# Shaping a minibinder along a strand and helices of a LysR family regulator

The surface covered by this binder had two parts: an exposed β-strand edge and a neighboring helical face, where hydrophobic side chains lay among charged ones. It belonged to a LysR family transcriptional regulator from Pseudomonadota.

Target sequence: MAKRQRSVRLRILLNPGTGIGPGKADLMEGIDETGSIAAAGRRIGMSYKRAWLLMNALNCDFPQPLIEASKGGKSGGGACLTPLGKEVLATFRNMEALTETAIAPELARLENLQKLHAKRTPCKPKDQGVNDDHLNKAPKPKAEAKPKRKPKPKNKAASKTST

Starting binder, 77 residues: GRRRRRGKITVEVDIEIYVDDNGRYRPVIIRVRITVRVPRDAAGLRRFLRELARKVARKIKNALRRLLRRRARRRRS

Structure prediction before any mutation:
């Protein structure tokens, strides 16, 4: 019932090798919804270690952190978006939506040019790979046991001195 | 504070367009570059992101139009 979505996925590169794209945006969204980096990573097929690396990259690329890991929570490591992180995520999704709307006629033309060839083979679309992660994957991969690795509690004495 | 960065950043925007081609989805990747200044606080960042959203959509639309013209010329000859 989802229409064939994902016609447009946007990646914004701020420096060579860093930026915000669909994976980082999906991670931020999962953190906002679940409060947990591990749960957010599992929703998009990303390991906990990879999710932490992406969080650190996001926080380095912006003037203030976008994601805050809860170090003072005795509960061992929730996470949330900062108010800036929520604004960045919302703006990124808005950019995706605006772009898709703005190029919809061009997308339709591109699809029509390709359909001239495809009309000879009325096969259904093949979804390999892309379908696994974002379209409601059944939990085919085994659920990870939950032996939690505690995130390292760090007392960040050197968090920025105000400027 | 450490060094303040007041430079500009180059935002490269890659868009992956998944087009149904004969039952297979092929990505078409369009890249555009936009140079902008890094805001220094959260209010400036909000304004910057809004401005960026408009510039991104327009540049991608123009790049896709160029791609479509190129594909129309090259139809398999």
């Amino acid at each position: 019932m989802a229409k064939r979505q994902r016609s447009v996925r946007l990646r914004i590169l701020l420096n060579p090798g860093t930026g915000i794209g669909p994976g980082k945006a999906d991670l931020m969204e999962g953190i906002d919804e679940t409060g947990s980096i591990a749960a957010a990573g599992r929703r998009i097929g990303m390991s906990y270690k990879r999710a932490w690396l992406l969080m650190n990259a996001l926080n380095c690329d912006f003037p203030q952190p976008l994601i805050e890991a809860s170090k003072g929570g005795k509960s061992g490591g929730g996470a949330c978006l900062t108010p800036l992180g929520k604004e960045v995520l919302a703006t990124f999704r808005n950019m995706e939506a605006l772009t898709e709307t703005a190029i919809a006629p061009e997308l339709a033309r591109l699809e029509n040019l390709q359909k001239l060839h495809a009309k000879r083979t009325p096969c259904k679309p093949k979804d390999q790979g892309v379908n696994d992660d974002h379209l409601n994957k059944a939990p085919k991969p085994k659920a990870e046991a939950k032996p939690k690795r505690k995130p390292k509690p760090k007392n960040k004495a050197a968090s920025k001195t105000s400027t | 504070g450490r060094r303040r960065r007041r430079g500009k950043i180059t935002v490269e925007v890659d868009i992956e367009i998944y087009v149904d081609d004969n039952g297979r989805y092929r990505p078409v990747i369009i890249r555009v570059r936009i140079t902008v200044r890094v805001p220094r606080d959260a209010a400036g960042l909000r304004r910057f992101l809004r401005e960026l959203a408009r510039k991104v959509a327009r540049k991608i639309k123009n790049a896709l139009r160029r791609l479509l013209r190129r594909r129309a010329r090259r139809r398999r000859s």

All structures and binding effects described here were computed, and none was measured.

The binder's first strand paired with the target backbone at Ser7, Arg9, Arg11 and Leu13, while its helix ran along the target from Leu84 to Leu110. Each trial made one or more changes to the current lead, the best binder design up to that point.

## The paired strands and their surroundings

Trial 1 made p.Glu12Arg/p.Ala42Leu. Binder Glu12 had paired with the backbone of target Leu13 and rested against that residue, while Ala42, in the helix, grazed target Gln64 and Leu84. Carrying both changes, the binder was predicted to bind better than the starting design, and it became the current lead. Arg12 kept the same contacts, Leu42 settled against target Leu84, and binder Val56 reached target Leu10. Added hydrophobic contact may have helped, but neither change was tested alone.

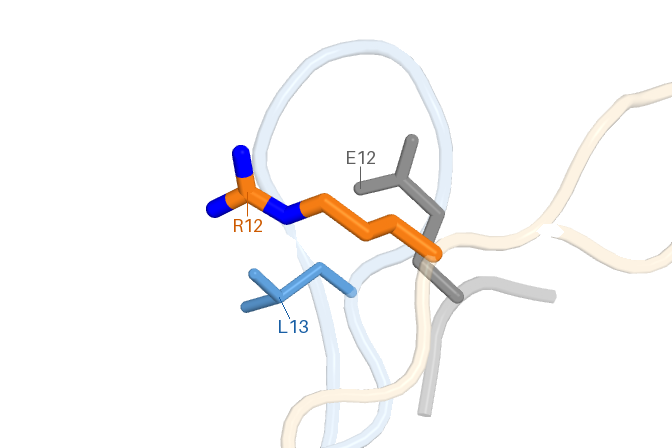
The p.Glu12Arg change beside target Leu13, with the old side chain gray, the new one orange and the target blue. Throughout, dashed lines are the polar contacts of just the one model drawn; the discussion ignores those that don't recur across predictions.

Trial 2 made p.Ile15Leu, where isoleucine had touched target Val8 and Leu10. Probably, this left the binder gripping more tightly in the model, and it was kept. Leucine retained both partners and added target Thr99, while binder Val13 met target Leu10. Since leucine and isoleucine are isomers, the gain likely came from shape.

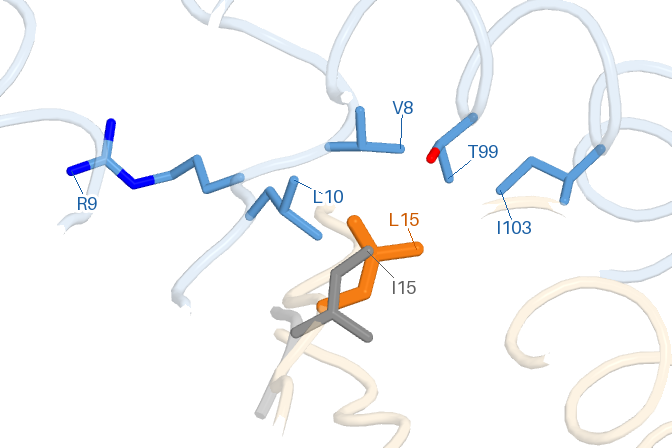
The p.Ile15Leu change near target Val8, Leu10 and Thr99, with the old binder overlaid on the new pose.

Trial 3 made p.Asp14Leu, at a residue that had met target Arg11 only through a backbone hydrogen bond. With it, the binder was predicted to rank above the current lead, which it replaced. The pose shifted, and Leu14 kept the bond while also lying against Arg11. Arginine's hydrocarbon stem may explain why a nonpolar neighbor suited it.

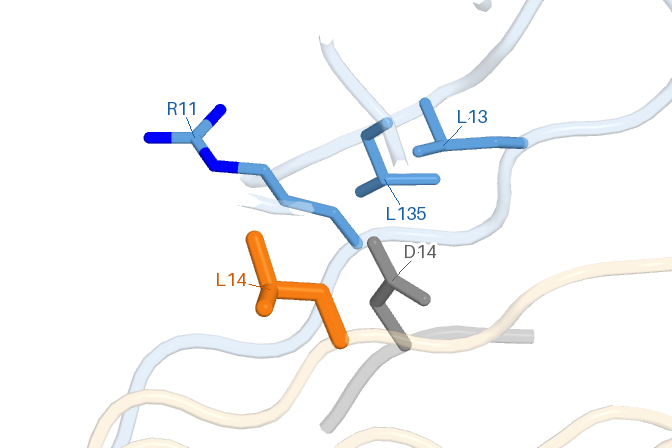
The p.Asp14Leu change with target Arg11 and Leu13.

Trial 4 made p.Tyr18Lys. The tyrosine had paired with the backbone of target Ser7 and leaned on target Arg9. With lysine, predicted binding held steady, so the lead stayed. The backbone bond survived, but the Arg9 contact went, as did binder Leu14's packing against target Arg11. Neither side-chain contact seemed essential.

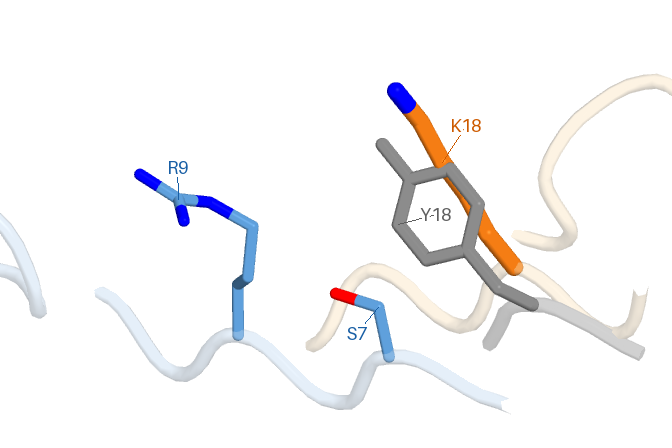
The p.Tyr18Lys change with target Ser7 and Arg9.

## The binder's helix and the sheet beside it

Trial 5 made p.Tyr25Thr/p.Lys61Gln. Binder Tyr25 had only brushed target Gln114. Lys61 had touched target Ala102, Ile103 and Glu106, forming a hydrogen bond to the Ala102 backbone and a salt bridge to Glu106. The variant's affinity was estimated to be close to the current lead's, and it was not kept. Gln61 lost Glu106 but preserved the rest, suggesting that the salt bridge was dispensable, although new contacts elsewhere may have compensated.

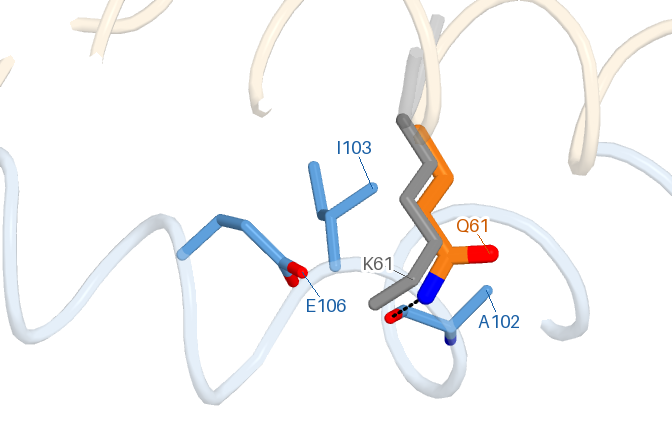
The p.Lys61Gln change with target Ala102, Ile103 and Glu106.

Trial 6 made p.Leu42Tyr/p.Leu67Phe. In the current lead, neither leucine held a lasting target contact. Carrying the pair, the binder was essentially unchanged in predicted binding, and the lead stood. Tyr42 lay against target Leu84 and hydrogen-bonded to its backbone, while Phe67 skimmed target Leu110 and Gln128. These additions were perhaps too peripheral to matter.

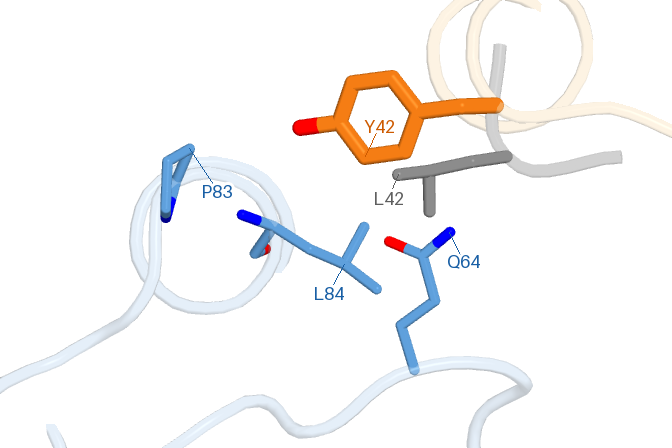
The p.Leu42Tyr change with target Gln64, Pro83 and Leu84.

Trial 7 made p.Tyr25Phe/p.Leu42Tyr/p.Leu64Asp. Of the old residues, only Leu64 had been firmly engaged, against target Ile103 and Glu106. By prediction, the changes left the binder holding far less tightly, and they were dropped. No reliable bound arrangement emerged. Asp64 was the likeliest cause, since it would put a negative charge beside a hydrophobic residue and a glutamate, but it was not tested alone.

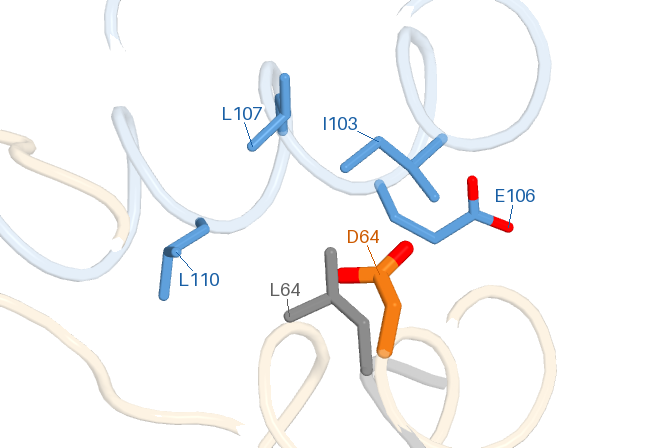
The p.Leu64Asp change, overlaid on the earlier pose, near target Ile103, Glu106, Leu107 and Leu110.

Trial 8 made p.Leu14Tyr/p.Arg31Leu/p.Leu42Asp. Binder Leu14 had lain against target Arg11, whereas the other two had no stable partner. With these changes, the binder likely ranked below the current lead in computed binding, and it was set aside. The pose shifted, and Tyr14 kept its backbone bond but leaned on target Leu13 instead. Binder Leu31 and Asp42 stayed unengaged, so the contacts gave no clear cause.

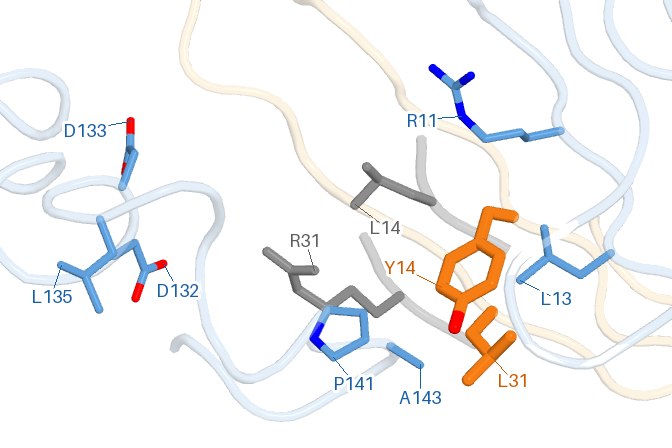
The p.Leu14Tyr/p.Arg31Leu changes with target residues including Arg11, Leu13 and Leu135.

Trial 9 made p.Leu64Phe, replacing the leucine that sat against target Ile103 and Glu106. With it, predicted binding weakened, and leucine stayed. The ring kept both partners and added target Leu107 and Leu110, but the pose shifted. Binder Ala57, Lys61 and Leu68 lost their packing against target Thr99, Ile103 and Arg109, respectively. The larger side chain apparently gained local contact at the expense of the helix's overall fit.

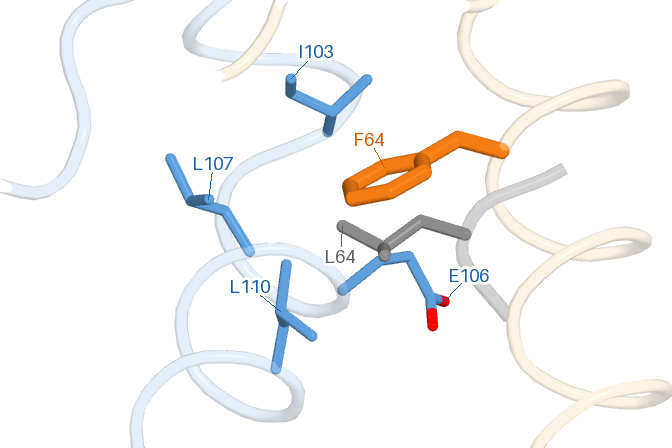
The p.Leu64Phe change with target Ile103, Glu106, Leu107 and Leu110.

Trial 10 made p.Arg4Phe/p.Val28Ile/p.Leu68Gly. Binder Arg4 had lacked a regular partner, Val28 had touched target Leu110, and Leu68 had covered target Glu106, Arg109 and Leu110. The variant's affinity was estimated to be lower than the current lead's, and it was discarded. Phe4 found target Pro63, but Ile28 and Gly68 made only glancing contact, and in the shifted pose binder Lys61 lost its hydrogen bond. Glycine, which lacks a side chain and destabilizes helices, plausibly contributed.

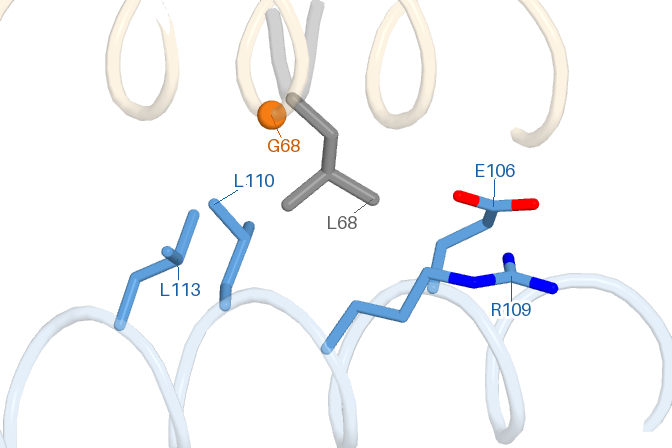
The p.Leu68Gly change with target Glu106, Arg109, Leu110 and Leu113.

## The strand edge and the patch around target Glu106

Trial 11 made p.Glu16Thr, at a residue paired with the backbone of target Arg9. Carrying threonine, the binder was about level with the current lead in predicted binding, and glutamate remained. The hydrogen bond persisted, presumably because it needed only main-chain atoms and threonine suits a strand.

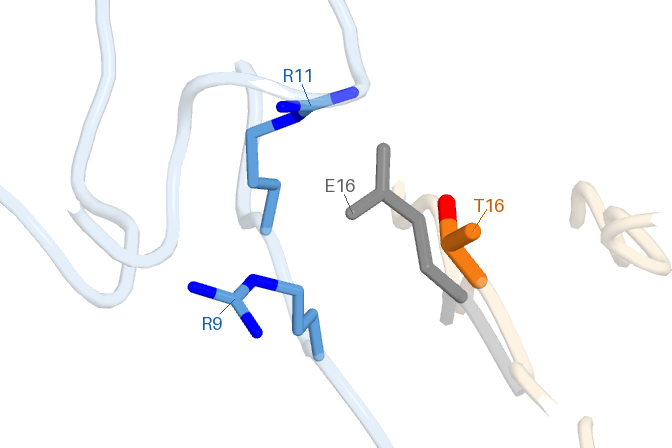
The p.Glu16Thr change near target Arg9 and Arg11, with the old binder overlaid on the new pose.

Trial 12 made p.Arg12Tyr/p.Arg24Met/p.Leu64Val. Binder Arg12 had engaged target Leu13, Arg24 had no consistent contact, and Leu64 had touched target Ile103 and Glu106. Probably, the changes left the modelled binder less tightly bound, and none was kept. Tyr12 retained only its backbone bond, Met24 stayed unengaged, and Val64 lost target Ile103. Valine may have been too short, though the lost packing at binder position 12 could also have mattered.

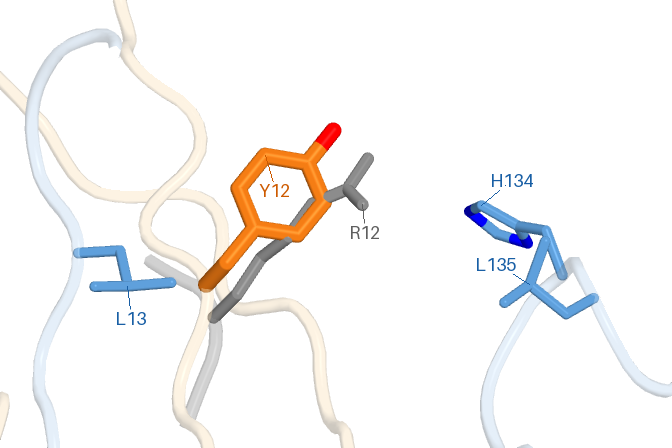
The p.Arg12Tyr change with target Leu13, His134 and Leu135.

Trial 13 made p.Leu68Ala, at the leucine spanning target Glu106, Arg109 and Leu110. With it, the binder was expected to rank far below the current lead, which was retained. Alanine scarcely reached those residues, and binder Val19, Val28 and Ala57 also lost contacts. Because alanine favors helices, this single change pointed to leucine's hydrophobic bulk as an anchor for the surrounding interface.

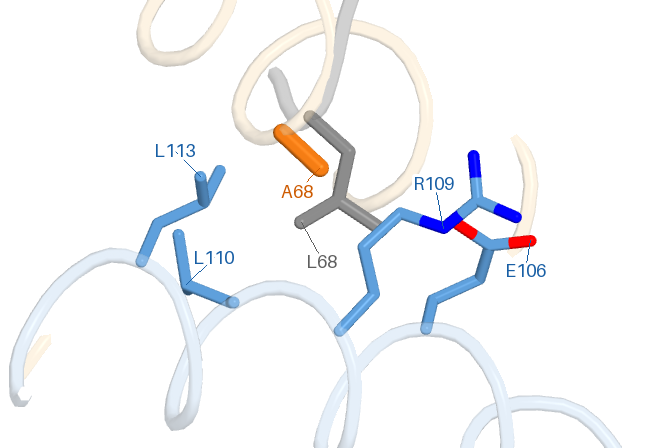
The p.Leu68Ala change with target Glu106, Arg109, Leu110 and Leu113.

Trial 14 made p.Ile29Thr/p.Lys61Ile. Binder Ile29 had no lasting target contact, while Lys61 had engaged target Ala102, Ile103 and Glu106. With the pair, predicted binding weakened sharply, and both were dropped. Ile61 kept only its packing against Ala102. Unlike the glutamine of trial 5, isoleucine cannot donate a side-chain hydrogen bond, which may explain the difference. Thr29 remained off the interface but could have affected the binder's fold.

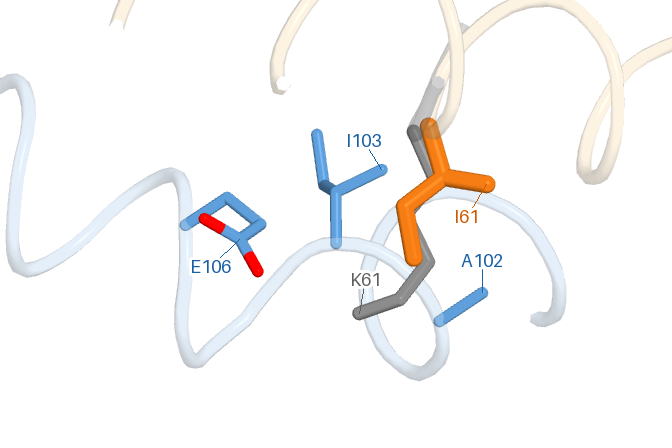
The p.Lys61Ile change with target Ala102, Ile103 and Glu106.

## The target's helical face and the adjoining strand

Trial 15 made p.Val19Phe/p.Pro27Arg/p.Ala53Pro. Binder Val19 had touched target Gln114, Pro27 had no stable partner, and Ala53 had rested on target Met95. The variant's affinity was estimated to be higher than the current lead's, and all three changes were carried forward. In a shifted pose, Phe19 covered target Leu110 and Glu111, Pro53 met target Thr91, Asn94 and Met95, and Arg27 stayed unengaged. Broader packing at either site may have helped, although proline usually strains a helix. Removing a proline from the second strand was another possible benefit.

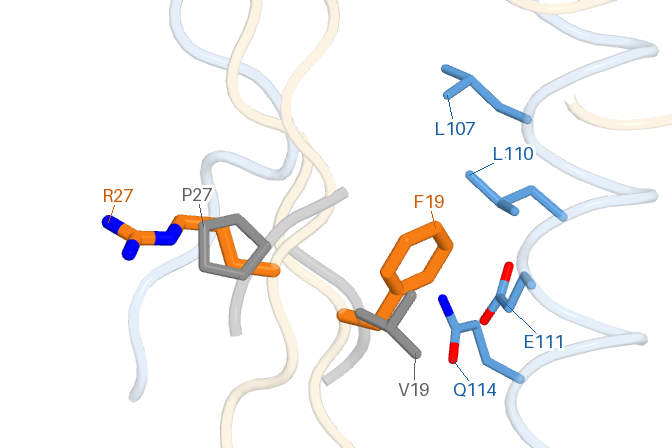
The p.Val19Phe/p.Pro27Arg changes with target Leu107, Leu110, Glu111 and Gln114.

Trial 16 made p.Arg65Ala. The arginine had formed a salt bridge with target Glu106 while lying near the like charge of target Arg109. Carrying alanine, the binder was practically unchanged in predicted binding, so the lead stayed. Ala65 only grazed Glu106. The lost attraction and the relieved repulsion may have cancelled.

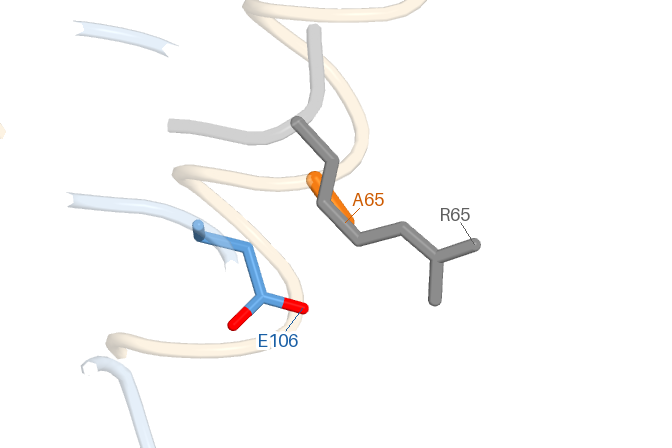
The p.Arg65Ala change with target Glu106.

Trial 17 made p.Ile17Val/p.Tyr18Lys/p.Asn22Arg. Binder Ile17 had bridged target Val8 and Leu107, Tyr18 had engaged target Ser7 and Arg9, and Asn22 had sat in a loop without a target partner. By prediction, the changes left the binder far less tightly bound, and they were rejected. It adopted a different pose, with Val17 brushing target Gln114 and neither Lys18 nor Arg22 engaged. Since p.Tyr18Lys alone had been tolerated in an earlier lead, suspicion fell on the shortened residue 17, without excluding Arg22 or a combined effect.

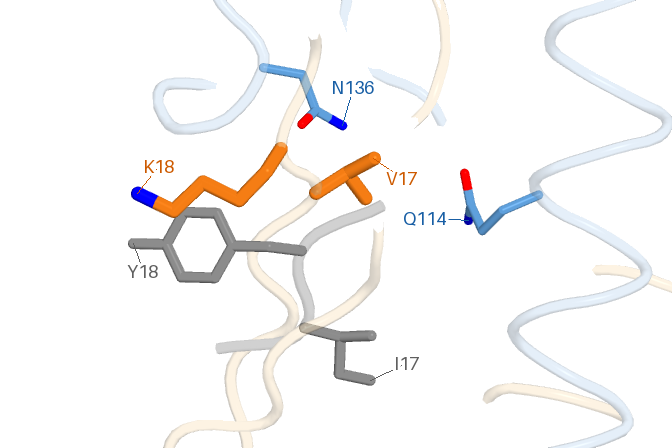
The p.Ile17Val/p.Tyr18Lys changes near target Gln114 and Asn136, with the old binder overlaid on the new pose.

Trial 18 made p.Val13Thr/p.Arg71Asn. Binder Val13 had nestled against target Leu10 and Ile12, while Arg71 skimmed target Leu110 and Gln114. With both changes, the binder was predicted to rank far below the current lead, and neither was kept. The pose shifted, Thr13 lost target Leu10, and Asn71 merely brushed target Gln128. Threonine resembles valine in shape, so a hydroxyl among hydrophobic neighbors was a plausible, though unisolated, cause.

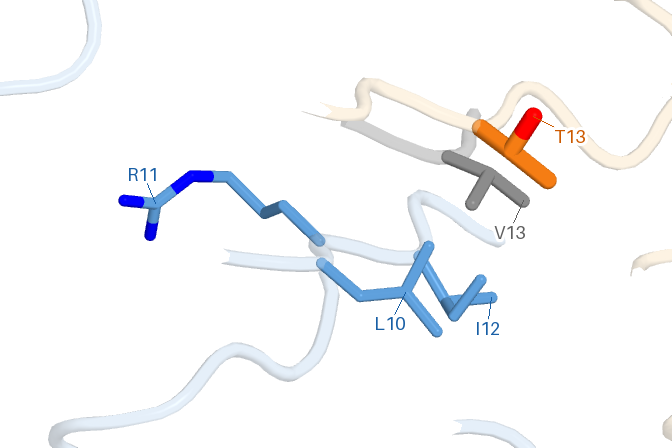
The p.Val13Thr change with target Leu10, Arg11 and Ile12.

## The whole interface

The best design came from trial 15 and was predicted to bind far better than the start, with a confidently modelled interface. It carried p.Glu12Arg/p.Asp14Leu/p.Ile15Leu/p.Val19Phe/p.Pro27Arg/p.Ala42Leu/p.Ala53Pro.

Final sequence: GRRRRRGKITVRVLLEIYFDDNGRYRRVIIRVRITVRVPRDLAGLRRFLRELPRKVARKIKNALRRLLRRRARRRRS

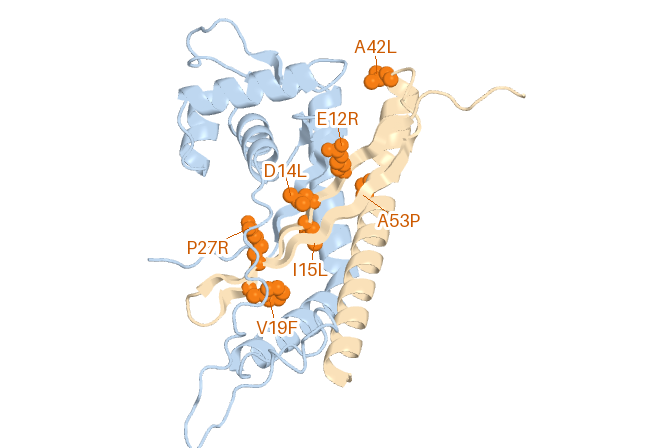
The final complex, with the target pale blue, the binder pale orange and side chains that differ from the start as orange spheres.

The predictions favored a binder strand paired with the target from Ser7 to Leu13, with hydrophobic residues at binder positions 13, 15 and 17 facing target Val8, Leu10, Ile12 and Leu107. Leucines at binder positions 14 and 15 each helped on their own, whereas the other retained changes, including Phe19 and Pro53, were supported only in groups.

On the binder's helix, the predictions favored leucines at 64 and 68 against the target surface from Ile103 to Leu110, and apparently a hydrogen-bond donor at 61 for the backbone of target Ala102. Either salt bridge to target Glu106 seemed expendable, and binder positions 16, 18 and 65 tolerated the replacements tried. The predictions argued against enlarging residue 64 or trimming residue 68. Less certainly, because the changes came in combinations, they also disfavored a shorter or acidic residue at 64, a shorter one at 17 and a polar one at 13.